# Editing a nanobody against a RelE/ParE family toxin

A lone tyrosine, flanked by isoleucine and lysine on a β-strand, is the only aromatic residue at this site on a type II toxin-antitoxin system RelE/ParE family toxin from Bacteroidota. All structures and binding outcomes here are computed, and none is measured experimentally.

Target: MEIIYKKRFLKDLKSIPAKAQLAIKSVLDSLRNSDSLETANVDYLKMEGQRPGGNYYRIRIGQYRMGIEYVHPDLVVIMVAVRGGFYNAFPPK

Starting nanobody: EVQLVESGGGLVQPGGSLTLSCAASGFTFSDYMMAWYRQAPGKKRELVAGIFITGWTFYMDSVKGRFTISRDNAKNSVYLQMNSLRAEDTAVYYCATGDDFSETRNPDYYDLWGQGTLVTVSS

Predicted structure:
Amino acid sequence: MEIIYKKRFLKDLKSIPAKAQLAIKSVLDSLRNSDSLETANVDYLKMEGQRPGGNYYRIRIGQYRMGIEYVHPDLVVIMVAVRGGFYNAFPPK
Amino acid sequence: EVQLVESGGGLVQPGGSLTLSCAASGFTFSDYMMAWYRQAPGKKRELVAGIFITGWTFYMDSVKGRFTISRDNAKNSVYLQMNSLRAEDTAVYYCATGDDFSETRNPDYYDLWGQGTLVTVSS
Repeated sequence: MEIIYKKRFLKDLKSIPAKAQLAIKSVLDSLRNSDSLETANVDYLKMEGQRPGGNYYRIRIGQYRMGIEYVHPDLVVIMVAVRGGFYNAFPPK
Repeated sequence: EVQLVESGGGLVQPGGSLTLSCAASGFTFSDYMMAWYRQAPGKKRELVAGIFITGWTFYMDSVKGRFTISRDNAKNSVYLQMNSLRAEDTAVYYCATGDDFSETRNPDYYDLWGQGTLVTVSS
């Protein structure tokens, strides 16, 4: 897959504890080595309540959620946050 | 002035080693992912290696095990240690960054490029 990292995601990583960073890296490695989101063996779900035609998904990583936009073969990593704060900020309006 | 300046290129024999440096100025270096690209004559620029703000690294398959990317945020610098050099590594090497980062060969994602440093691997 073609993976793109938004500036927000890169900044979010700075505030995440080292153990959680390792789990996030493992998910990114799985995505990188896969041809599609569906074959990456990650805990993904398409976001409900988004605008029609929206392509936003979240990936569960322990207590964290990673927000992505996915239109095969492009995957954009938008943000990462703890579950409670994630749903206040994602999906983008 | 926002700049990236590469150095350390030169002529080396096959099997040799070379260290490239990229000095950054005019922006908060520690907030940005950094990448090395290369461009051989008649070819498109291709990604070589990248380094996240966390220090995580990734490499193209053709250079894995031979090249090592590193960064020193105190010196605003990124490095590429190149070992076991081959003729196909001959290229102009560029460092790059931008607000977004792409692991693909698409250079259009990057806002800032250095001028490049030439590496020639020749017997």

Numbering is sequential along each chain, with no antibody scheme. Each candidate edits the parent, the best nanobody so far.

## F52Y/D100V

What does F52Y/D100V do to the starting design?

Computed binding goes down sharply. In the parent, CDR2's Phe52 rests against target Tyr5 and Leu10, while CDR3's Asp100 forms a salt bridge with target Lys6. The candidate has no reliable pose, so its contacts are unknown.

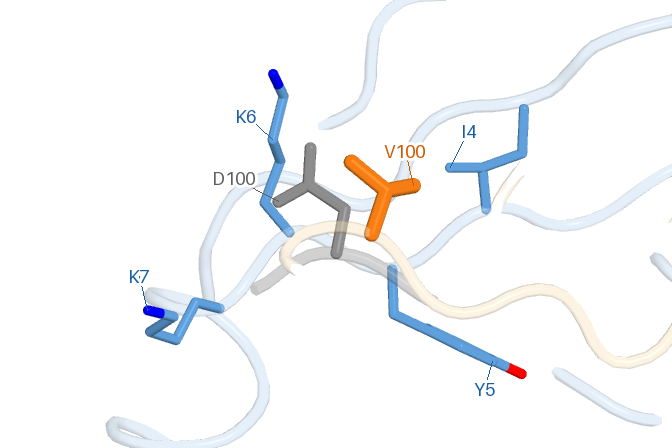
D100V, with the old side chain gray, the new one orange and target Ile4 to Lys7 blue. Dashes in these pictures mark polar contacts in a single prediction; the text counts only contacts that most of the models share.

## W56S/D100Y

How does W56S/D100Y fare?

It is predicted to bind far worse and cannot be placed confidently. The parent's Trp56, in CDR2, spans Leu13, Gln21, Lys25 and Leu28 on the target's helices. Serine is probably too small to cover them, though neither edit is isolated.

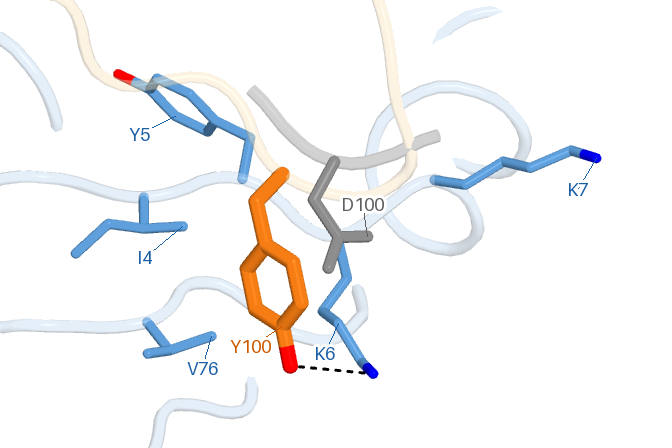
D100Y beside target Ile4, Lys6 and Val76.

## D99G/F101Y

What follows from D99G/F101Y in CDR3?

The modelled interaction gets weaker, and the pose is uncertain. The parent's Asp99 and Phe101 pair backbone to backbone with target Lys7 and Tyr5, respectively. Glycine may loosen that pairing, and it cannot keep the aspartate's salt bridge to Lys7.

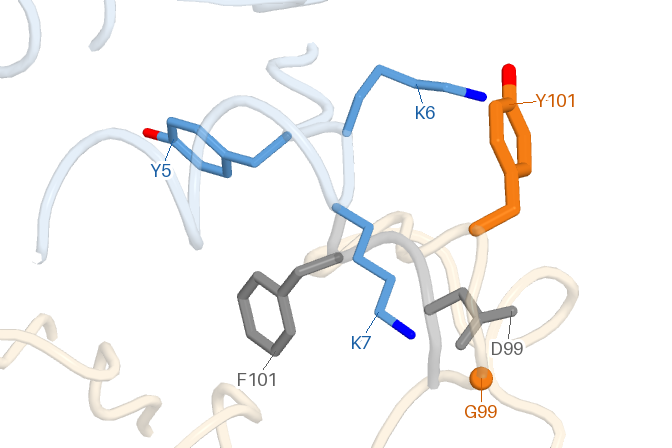
D99G/F101Y laid onto the parent's pose, near target Tyr5, Lys6 and Lys7.

## S102D/Y109G

Does S102D/Y109G help or hurt?

Computed binding falls steeply, with no dependable pose. In the parent's CDR3, Ser102 only grazes target Ile3 and Ile4, while Tyr109 leans on Ile4. Either removing the ring or putting a charge beside these nonpolar residues could be costly.

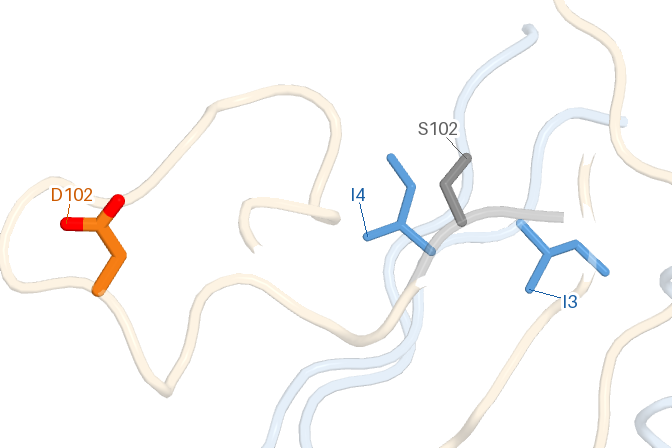
S102D laid onto the parent's pose, by target Ile3 and Ile4.

## F52Q/D100N

What about two amides, F52Q/D100N?

The modelled interaction gets much weaker, and the new contacts are unresolved. Glutamine replaces the ring lying against target Tyr5 and Leu10, and asparagine neutralizes the charge facing target Lys6. Either change may contribute.

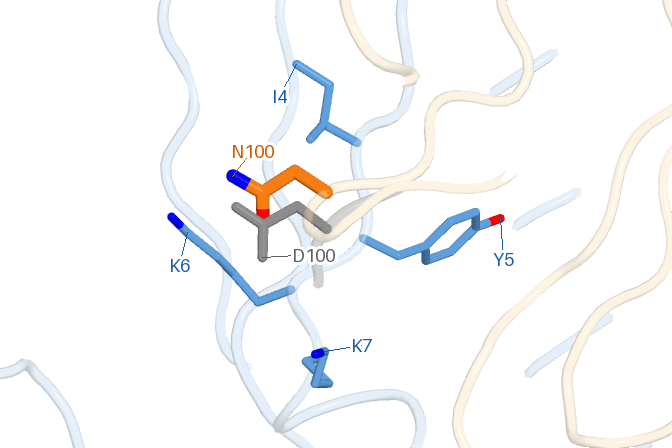
D100N alongside target Ile4 to Lys7.

## D100E/F101Y

Where does D100E/F101Y lead?

This candidate is predicted to bind worse. Glutamate keeps the charge that meets target Lys6 but adds length, and tyrosine adds a hydroxyl to the ring beside target Tyr5. Without a trustworthy pose, contacts cannot explain the loss.

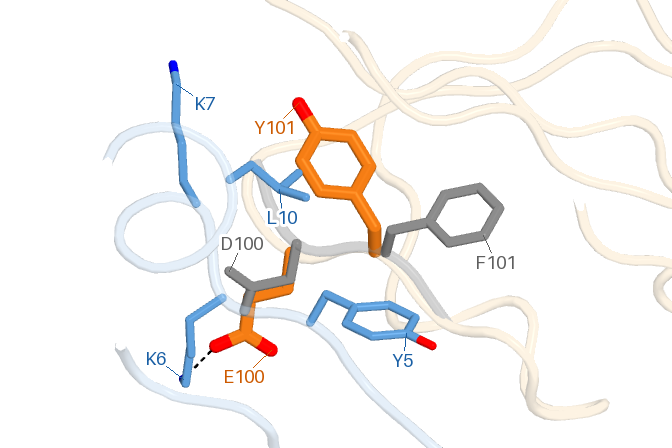
D100E/F101Y with target Tyr5, Lys6, Lys7 and Leu10.

## I53P/F101I

How does I53P/F101I compare with the parent?

Computed binding goes up, and this becomes the parent. In CDR2, Pro53 keeps isoleucine's contacts with target Leu10 and Lys14. The binder's Ile101 retains the backbone hydrogen bond to target Tyr5 but not the packing.

The binder's Met33 also leaves target Leu10, and its Asp99 loses both packing and a salt bridge with target Lys7. These contacts do not explain the gain; proline may stiffen its loop favorably.

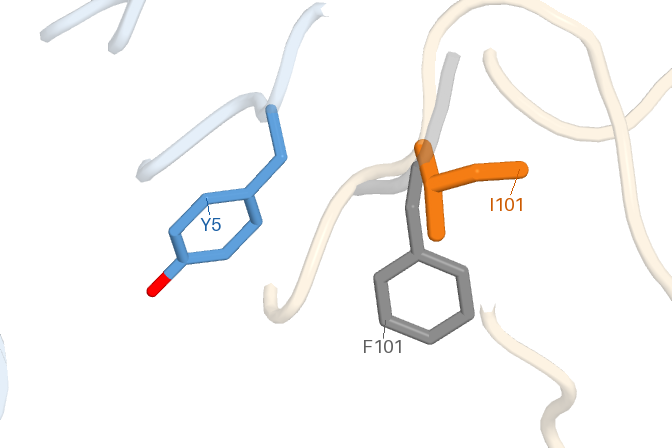
F101I next to target Tyr5.

## T54A/W56Q

What happens with T54A/W56Q in CDR2?

The nanobody is predicted to bind much worse, and its placement is unclear. The parent's Thr54 and Trp56 both touch target Leu13. Shrinking both plausibly uncovers the hydrophobic patch around target Leu13 and Leu28.

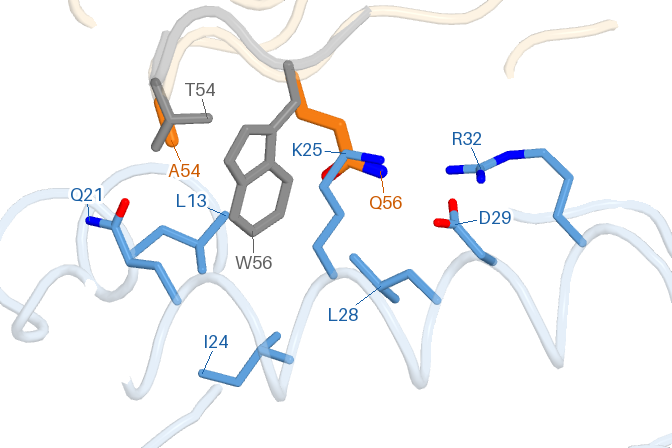
T54A/W56Q laid onto the parent's pose, facing target Leu13, Gln21, Lys25 and Leu28.

## Y32I/W56D

And with Y32I/W56D?

Computed binding drops a long way, leaving no credible pose. Isoleucine cannot reproduce the hydrogen bond from CDR1's Tyr32 to target Lys7. Aspartate offers a small charged group where tryptophan covers target leucines, probably a poor match.

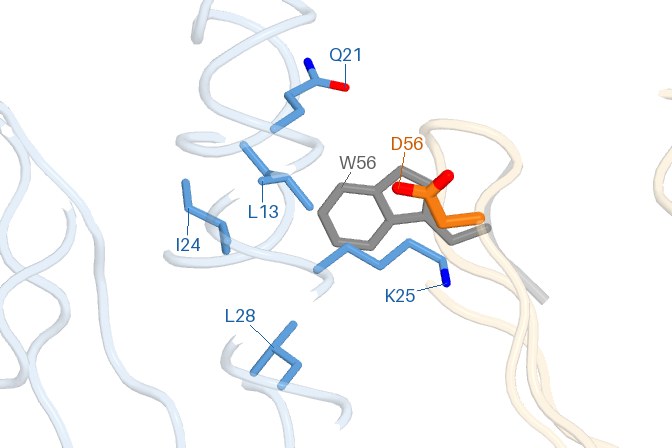
W56D among target Leu13, Gln21, Ile24, Lys25 and Leu28.

## D31Q/D100Y

What is the effect of D31Q/D100Y?

The modelled interaction weakens. In CDR1, Gln31 still touches target Lys11 but lacks aspartate's salt bridge to Lys14. The binder's Tyr100 lies against target Ile4, Lys6 and Val76, giving up the bridge to Lys6. The added packing apparently does not offset the lost charge pairing.

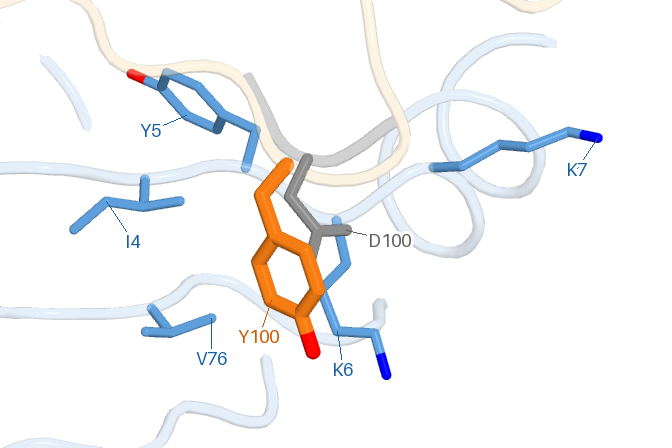
D100Y with target Ile4, Lys6 and Val76.

## D99R/D100Y

How does D99R/D100Y turn out?

It is predicted to bind worse. The parent's Asp99 skims the target strand, whereas Arg99 finds no lasting partner, perhaps repelled by the lysines there. The binder's Tyr100 touches target Lys6 without a salt bridge. The pose shifts, bringing the binder's Phe58 onto target Tyr5 and taking its Pro53 and Thr54 off target Lys14 and Leu13.

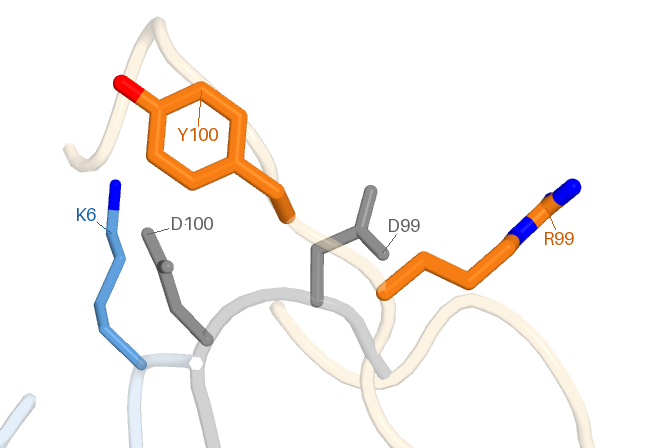
D99R/D100Y near target Lys6, with the parent laid onto the new pose.

## E103R/T104I

Further along CDR3, what does E103R/T104I do?

The modelled interaction gets far weaker, with no convincing pose. The parent's Glu103 hydrogen-bonds to target Ile3 and Tyr5 and pairs with Arg32, while its Thr104 hydrogen-bonds to target Glu2. Arginine may repel Arg32, and isoleucine has no hydroxyl to offer Glu2.

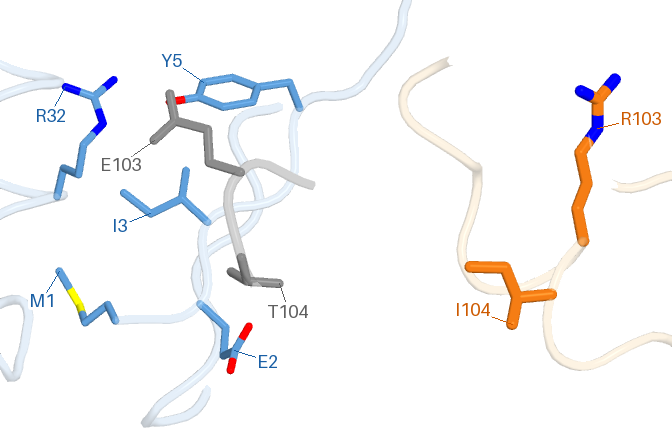
E103R/T104I laid onto the parent's pose, by target Glu2, Ile3, Tyr5 and Arg32.

## S30R/D31S

What comes of S30R/D31S in CDR1?

Computed binding goes down heavily, and the pose is in doubt. The parent holds target Lys14 through Ser30's backbone and Asp31's charge. Removing an acid while adding a base probably suits this lysine-rich helix poorly.

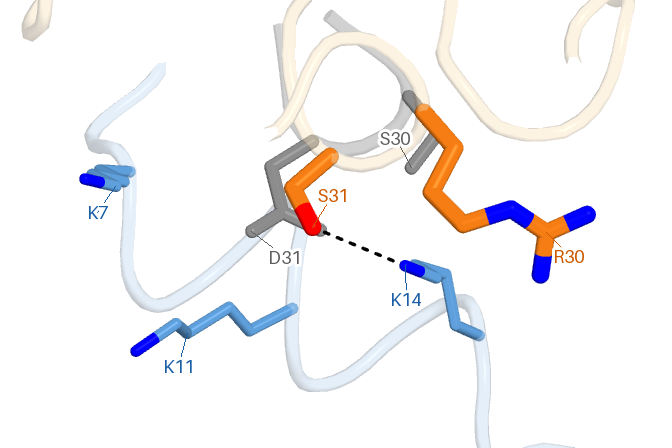
S30R/D31S near target Lys7, Lys11 and Lys14.

## E103F/T104K

Which way does E103F/T104K move the prediction?

The candidate is predicted to bind worse. Its Phe103 only brushes target Ile4 and Tyr5, losing glutamate's polar bonds, and its Lys104 lets go of target Glu2. New packing between the binder's Phe58 and target Arg32 seems insufficient to compensate.

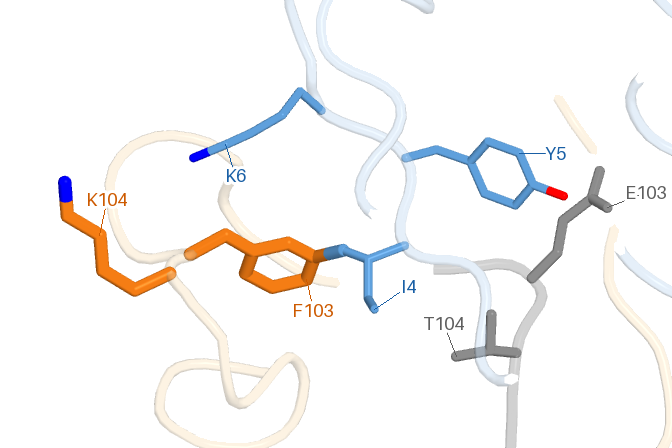
E103F/T104K by target Ile4, Tyr5 and Lys6, with the parent laid onto the new pose.

## I101Y/E103S

What does I101Y/E103S bring?

The modelled interaction gets much stronger, and both edits carry forward. The binder's Tyr101 settles against target Ile4 and Lys6, and the backbone bond to target Tyr5 passes from position 101 to Ser102. Its Ser103 trades glutamate's contacts for a hydrogen bond to target Glu2, which Thr104 releases.

The binder's Asp100 now pairs with the backbone of target Lys7, and its Met33 regains target Leu10. CDR3 appears to slip into a better register along the strand, though neither edit can be credited alone.

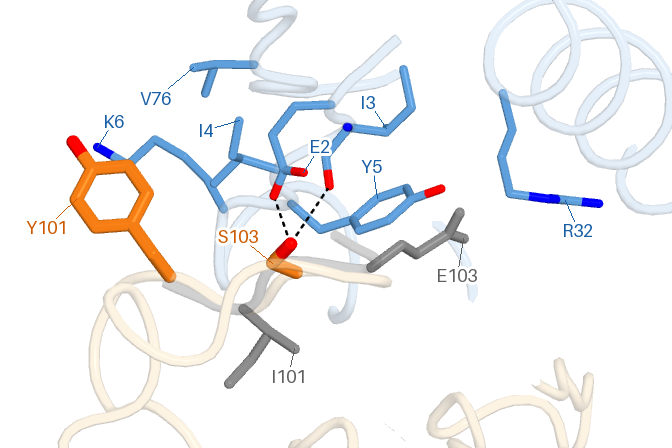
I101Y/E103S with target Glu2 to Lys6, Arg32 and Val76.

## Y32Q/T54V

How does the new parent respond to Y32Q/T54V?

Computed binding rises, making this candidate the parent. Its Gln32 loses tyrosine's hydrogen bond and scarcely reaches target Lys7, but its Asp99 recovers a salt bridge there. Its Val54 keeps threonine's contact with target Leu13 and adds Lys14, suggesting that a methyl suits this spot better than a hydroxyl. Either edit could supply the gain.

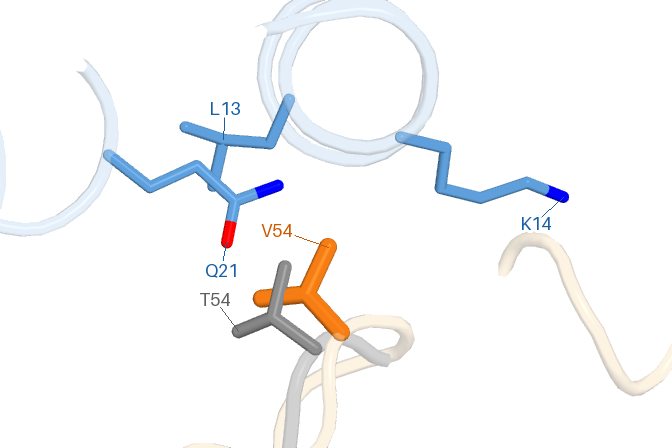
T54V beside target Leu13, Lys14 and Gln21.

## P53L/N106S

What results from P53L/N106S?

It is predicted to bind far worse. The binder's Leu53 touches target Leu10 and Lys14 as proline does, while CDR3's Ser106 replaces asparagine's packing and hydrogen bond to target Glu2 with a backbone bond. The binder's Ser30, Met33 and Asp99 lose links to target Lys14, Tyr5 and Lys7, respectively, which suggests a disturbance across several loops.

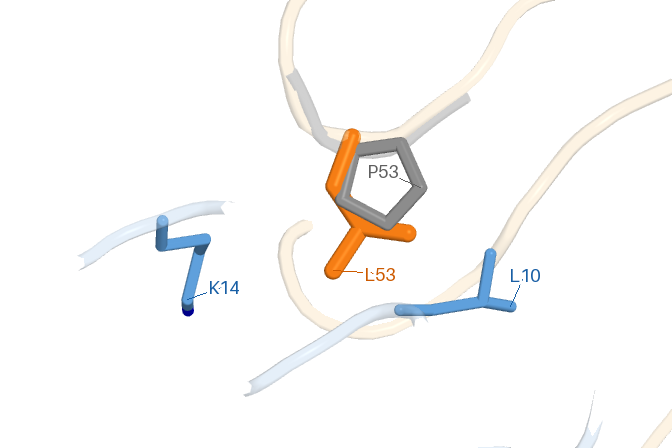
P53L against target Leu10 and Lys14.

## D99E/D100F

How does D99E/D100F perform?

Computed binding is about unchanged, so the parent stays. The binder's salt bridges to target Lys7 and Lys6 both disappear, yet its Phe100 keeps the backbone bond to Lys7. In this register, backbone pairing may matter more than those bridges.

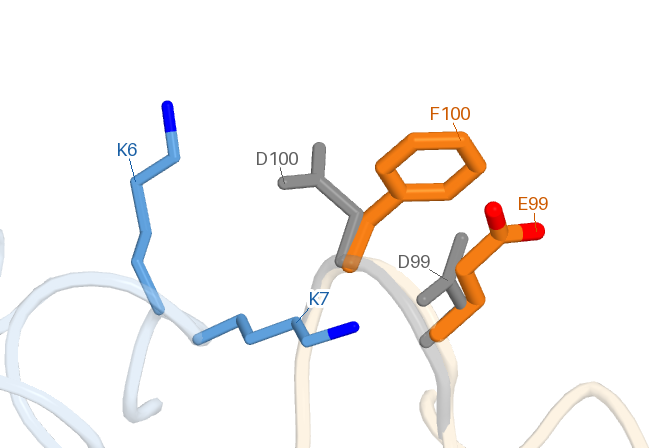
D99E/D100F next to target Lys6 and Lys7.

## What this target wants from a binder

The best design carries Y32Q/I53P/T54V/F101Y/E103S and is predicted to bind far better than the start, with a confidently modelled interface.

Its sequence: EVQLVESGGGLVQPGGSLTLSCAASGFTFSDQMMAWYRQAPGKKRELVAGIFPVGWTFYMDSVKGRFTISRDNAKNSVYLQMNSLRAEDTAVYYCATGDDYSSTRNPDYYDLWGQGTLVTVSS

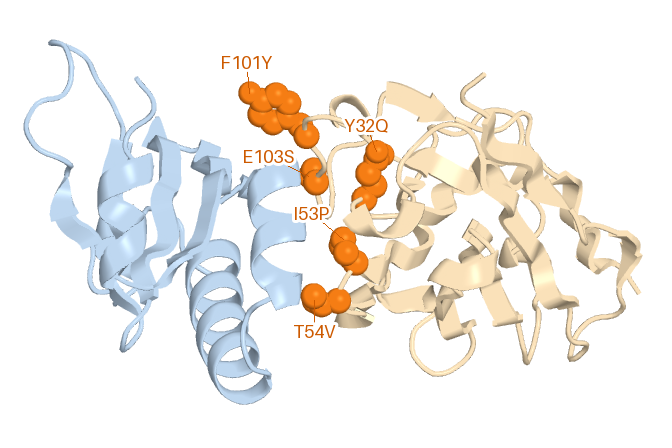
The final complex, with the target pale blue, the binder pale orange and side chains that differ from the start as orange spheres.

Against the target's helices, the predictions favor a nonpolar CDR2: aromatic Phe52 and Trp56, rigid Pro53 and compact Val54. They also favor an acid at binder position 31, facing target Lys14.

Along the target's strand, they favor backbone pairing through binder positions 100 and 102, with Tyr101 and Tyr109 covering target Ile4 and Asn106 engaging target Glu2. The binder's Tyr101 appears in an improved candidate only alongside the small Ser103, so the two are best kept together.

The predictions argue against small or polar replacements for the binder's Trp56 and against added positive charge near the target's lysines and Arg32. Because every candidate pairs its edits, these single-position preferences remain inferences.